The target is a DUF4387 domain-containing protein from Bacillaceae.

Target sequence: MKTLKDYAYMLRSKNAGPFNLTFDIIFHNQESYLKVVNSYIISQDKIAELYGCDPEQVQIYEYEKVSSIKISIPRRYPSGDIHDTDVFGAQQHVPLMNLEI

Starting minibinder: GPPKVMKLAVEVRGATLFLEVDEDIVVEAELEEGEEAEENAESVRKLREIFRKVKRGELNLLELKIEIMDLADIEMEEANQ

All structures and binding effects here are computed predictions, not experimental measurements.

The first candidate, K65→D/M69→N, is predicted to bind far worse than the start. Originally, on the binder's second helix, K65 lies against target I26 and V66, while M69 nestles among target D24, I26, Y63, S68 and K70. The candidate has no reliable placement, perhaps because short polar side chains cannot cover this partly greasy patch.

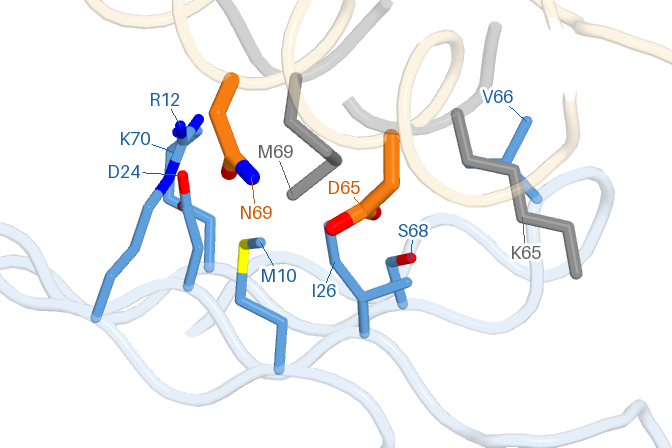
K65→D/M69→N overlaid on the earlier pose near target I26, V66 and K70, with old side chains gray, new ones orange and target residues blue. In every panel, a dashed line is a polar contact in that particular model; the text goes by what most predictions agree on, which may be fewer bonds.

I25→D/I66→V/M69→L/D70→F is predicted to weaken binding sharply, leaving the pose uncertain. In the start, binder I25 has a backbone hydrogen bond to target K65, and binder I66 touches target M10 and I26. Phenylalanine cannot keep D70's salt bridges to target R12 and K14, one plausible cost among several.

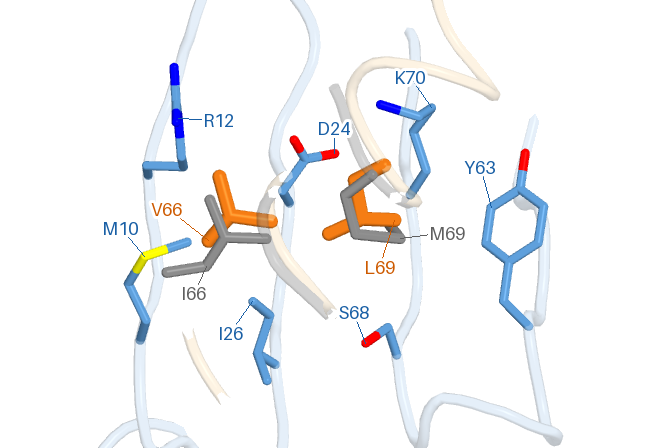
M69→L and I66→V beside target M10, I26 and Y63.

With V26→N/M76→E, computed binding drops steeply. Beforehand, binder V26 only grazes the target, but M76 rests on target Y61 and K70. Glutamate may suit that aromatic ring poorly, though there is no dependable structure to check.

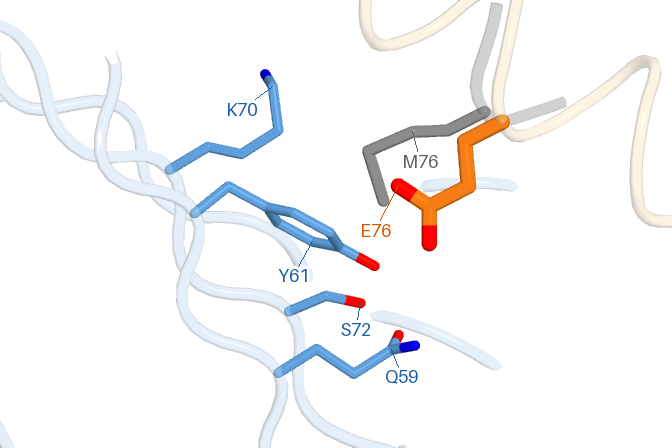
M76→E near target Y61 and K70.

V26→A/E28→L leaves predicted binding about the same. Neither new residue, both on the binder's third strand, touches the target consistently, though binder M69 loses contact with target I26. The start remains the working design.

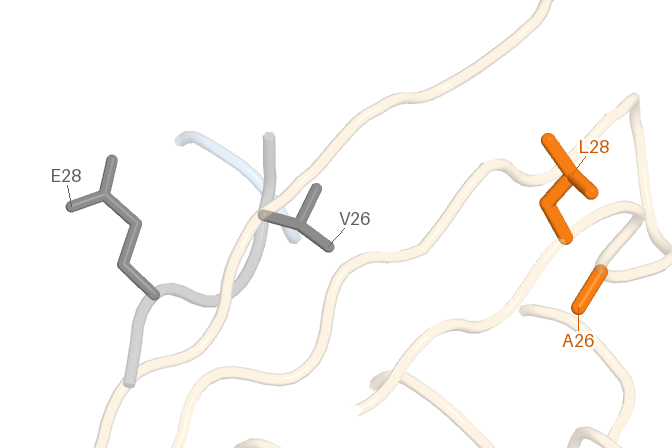
V26→A/E28→L, with the old binder overlaid on the new pose and no target residue close enough to draw.

V26→Q/L62→T/D73→Y/E77→T is predicted to destabilize the complex greatly, and no clear pose emerges. In the working design, binder L62 leans on target Y9, E77 skims target A16 and G17, and D73 pairs with target K14 and K70. Losing those salt bridges may outweigh any relief from repulsion by target D24.

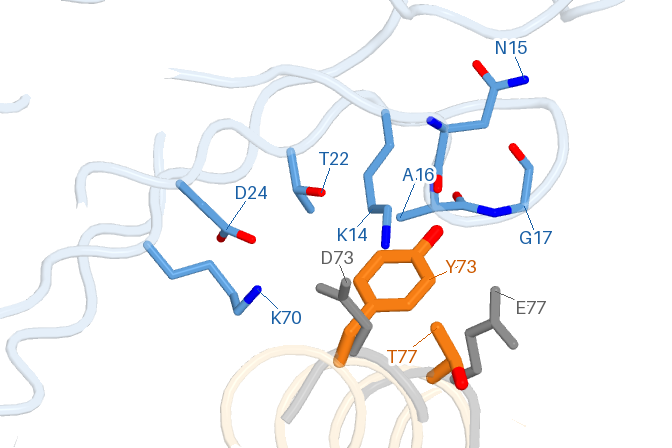
D73→Y and E77→T overlaid on the earlier pose near target K14, A16, D24 and K70.

Next, K65→G/D73→Y is predicted to bind much worse. Tyrosine again removes the charge facing the target's lysines, while glycine offers target I26 and V66 no side chain and can loosen a helix. Either could explain why the binder finds no convincing position.

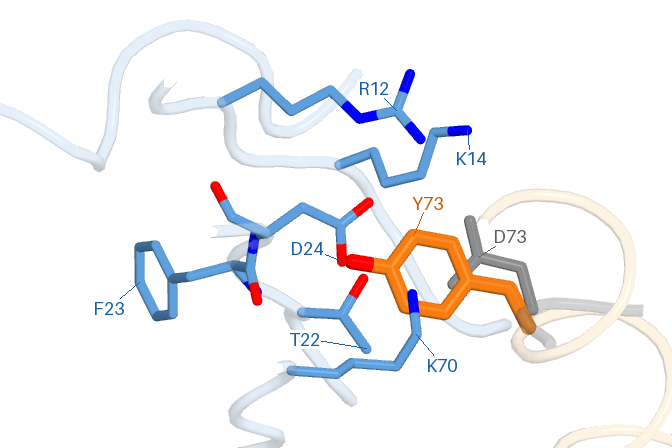
D73→Y overlaid on the earlier pose among target K14, D24 and K70.

I68→V/M69→Y sends computed binding far down, with the pose unresolved. Valine shortens the side chain that meets target V66, and a rigid tyrosine may not fit where flexible methionine does.

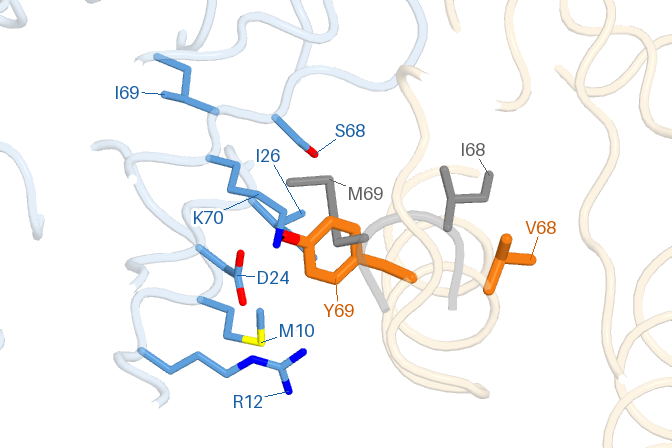
I68→V/M69→Y near target D24, I26, S68 and K70.

I66→Y/M76→L is predicted to weaken binding. Binder Y66 still meets target M10 and I26 and adds packing and a hydrogen bond with target R12, while L76 retains target Y61 and K70. These contacts do not explain the decline, but they show that an extra hydrogen bond guarantees nothing.

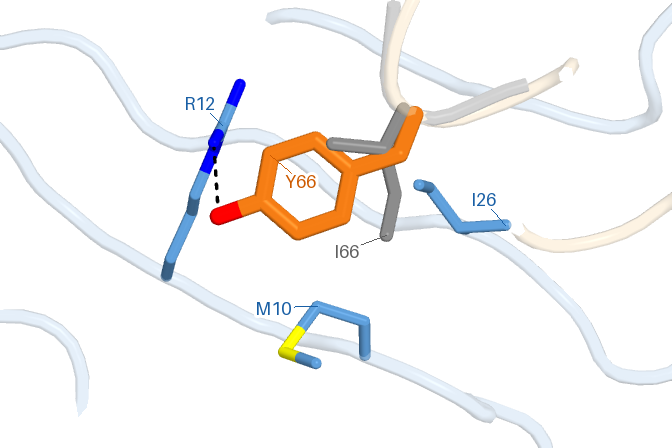
I66→Y beside target M10, R12 and I26.

The candidate V26→Y/L62→F/K65→T/M76→Q is predicted to bind far worse and cannot be placed with any certainty. Threonine lacks the long stem that binder K65 lays across target I26 and V66, and glutamine brings a polar tip to methionine's place by target Y61. The two new aromatic rings could also contribute.

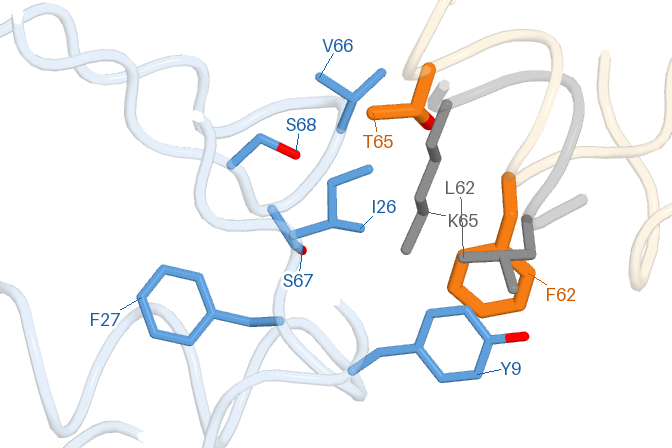
K65→T and L62→F near target Y9, I26 and V66.

K4→Q/L62→N is predicted to strengthen binding and becomes the working design. Binder position 4, in a loop, has no lasting target contact before or after, and N62 sits against target Y9 just as leucine does. A polar amide may suit a tyrosine neighbor, but neither replacement is tested alone.

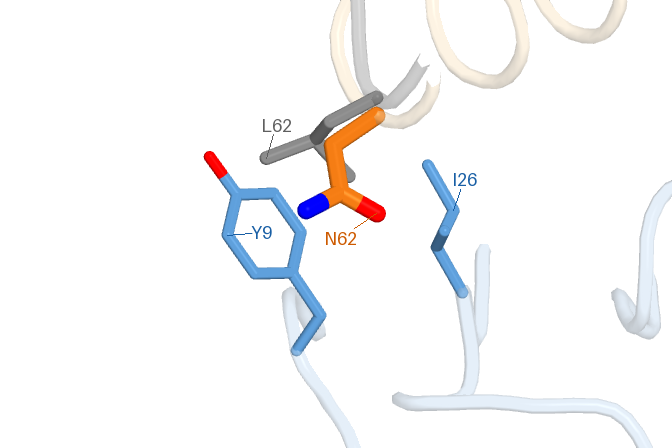
L62→N with target Y9 and I26.

With K7→E/K65→R, computed binding goes up, and both replacements carry forward. Binder R65 preserves the packing against target I26 and V66 and adds hydrogen bonds to the backbone of target F27 and V66. Arginine's broad tip can donate to several carbonyls, a plausible benefit. Binder E7 has no steady target partner, but neighboring L8 now meets target K65, so the credit may be shared.

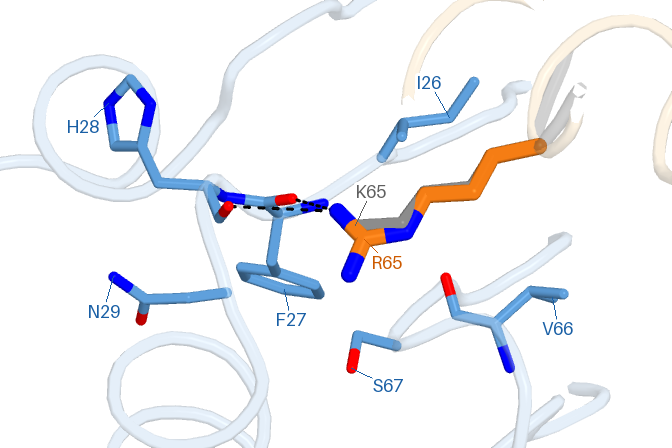
K65→R near target I26, F27 and V66.

I66→V/A72→I makes little difference to predicted binding and is not kept. Binder V66 adds target Y9 to its neighbors, I72 stays on target Y63, and the binder's P3 and Q4 reach target I60. Losses may offset this: binder R65's hydrogen bond to target F27 disappears, as do M69's contact with target D24 and backbone hydrogen bond to target K70.

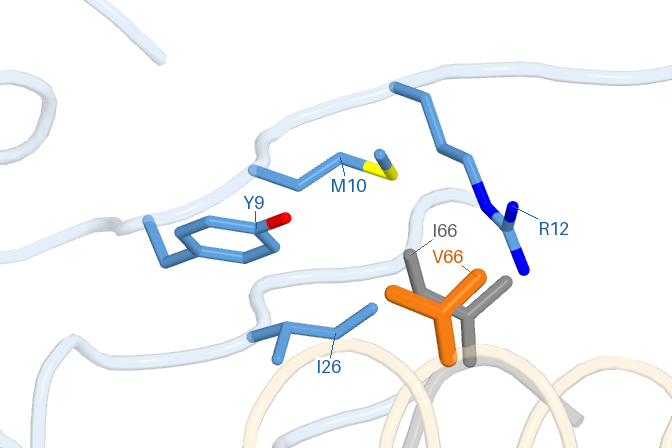
I66→V beside target Y9, M10 and I26.

Under L19→V/I66→V, computed binding holds roughly level, and the working design stays as it is. Binder position 19, on the second strand, has no regular contact with the target in either form. Binder V66 covers target M10 and I26 as isoleucine does, suggesting that this spot tolerates a slightly smaller branched side chain.

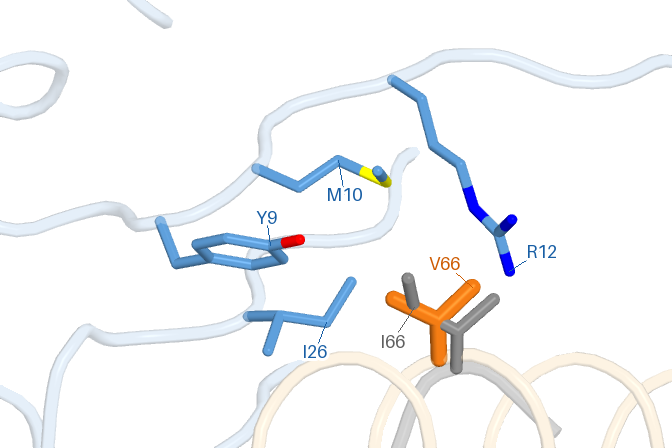
I66→V with target M10, R12 and I26.

P3→R/M6→E/I66→V/A72→I is predicted to stabilize the complex, and all four replacements enter the working design. Binder V66 picks up target Y9, and I72 spans target Y63 and K70, where alanine reaches only the tyrosine. Binder R65 gains packing with target S67 and M69 with target V66, although their respective hydrogen bonds to target F27 and K70 are lost.

Since I66→V/A72→I by itself changes little, P3→R/M6→E appears to make the difference, perhaps in cooperation with that pair. The direct contacts do not say why: binder M6 merely brushes target K65, and neither R3 in the loop nor E6 on the first strand keeps a hold on the target.

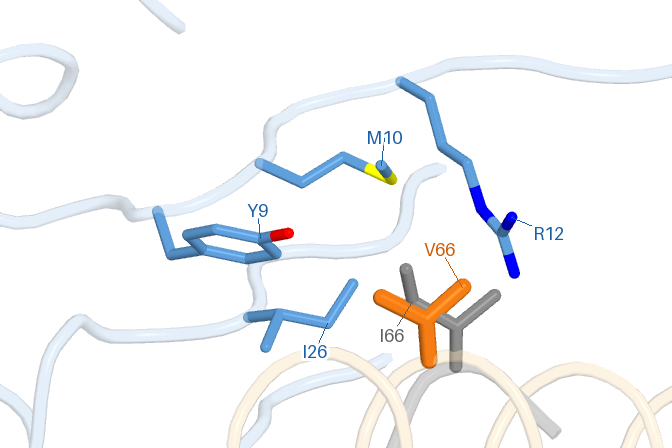
I66→V among target Y9, M10, R12 and I26.

E7→Q/N62→G/E63→A/I72→Q is predicted to weaken binding greatly and is dropped. Glycine gives up most of binder N62's contact with target Y9, and Q72 keeps target Y63 but loses target K70. Binder position 7 loses a faint touch on target K65, position 63 still just skims target Y9, and M69 parts from target V66. Thinner packing and a helix made more flexible by glycine are both plausible causes.

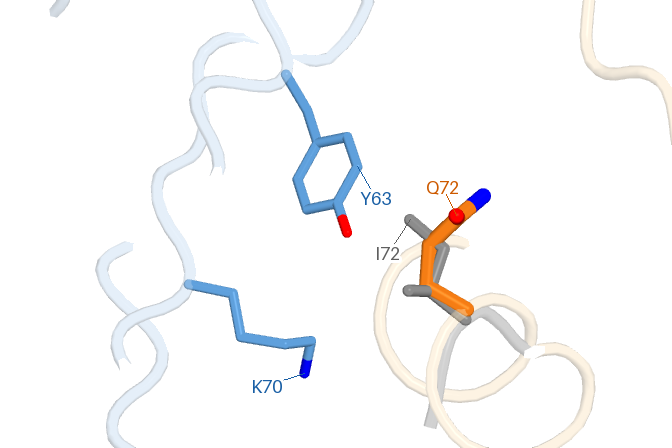
I72→Q beside target Y63 and K70.

With V10→I/L71→A, computed binding falls a long way. Neither original binder residue contacts the target consistently, and of the new ones only I10, on the first strand, grazes target V66. Yet binder R65 loses its hydrogen bond to the backbone of target V66 and its packing with target S67, while M69 also lets go of target V66. The replacements may disturb how the binder supports its second helix, a reminder that positions outside the interface can matter.

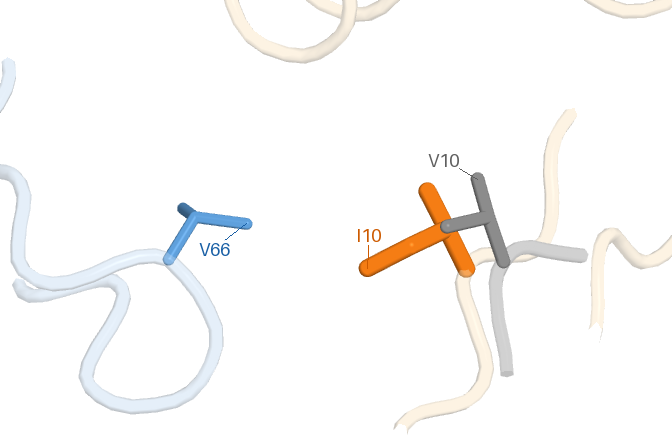
V10→I near target V66.

The best design overall carries P3→R/K4→Q/M6→E/K7→E/L62→N/K65→R/I66→V/A72→I. It is predicted to bind far better than the start, and its interface is modelled with confidence.

Final minibinder: GPRQVEELAVEVRGATLFLEVDEDIVVEAELEEGEEAEENAESVRKLREIFRKVKRGELNLNELRVEIMDLIDIEMEEANQ

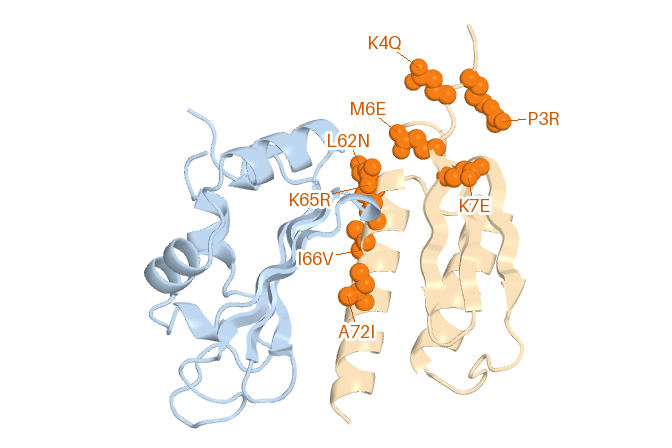
The whole final complex, with the target pale blue, the binder pale orange and the side chains that differ from the start as orange spheres.

For this target, the predictions favor an interface carried by the binder's second helix, with L8 adding a contact to target K65 from the first strand. At the center is a flexible methionine at 69, touching target D24, I26, Y63, V66, S68 and K70. Nonpolar side chains surround it: valine or isoleucine at 66 for target M10 and I26, isoleucine at 68 for target V66, isoleucine at 72 for target Y63 and K70, and methionine at 76 for target Y61 and K70.

Among the binder's polar residues, the predictions favor a long basic side chain at 65, with arginine offering both packing and a hydrogen bond to the target backbone. Asparagine fits at 62 against target Y9, and aspartates at 70 and 73 answer the positive charges of target R12, K14 and K70.

Every candidate combines replacements, so the warnings are tentative. The predictions disfavor designs that shorten binder position 65, replace M69 or M76, trade either aspartate for an aromatic ring, or put tyrosine at 66 or glycine in the second helix. They also argue for care at binder V10 and L71, which may help hold that helix in place.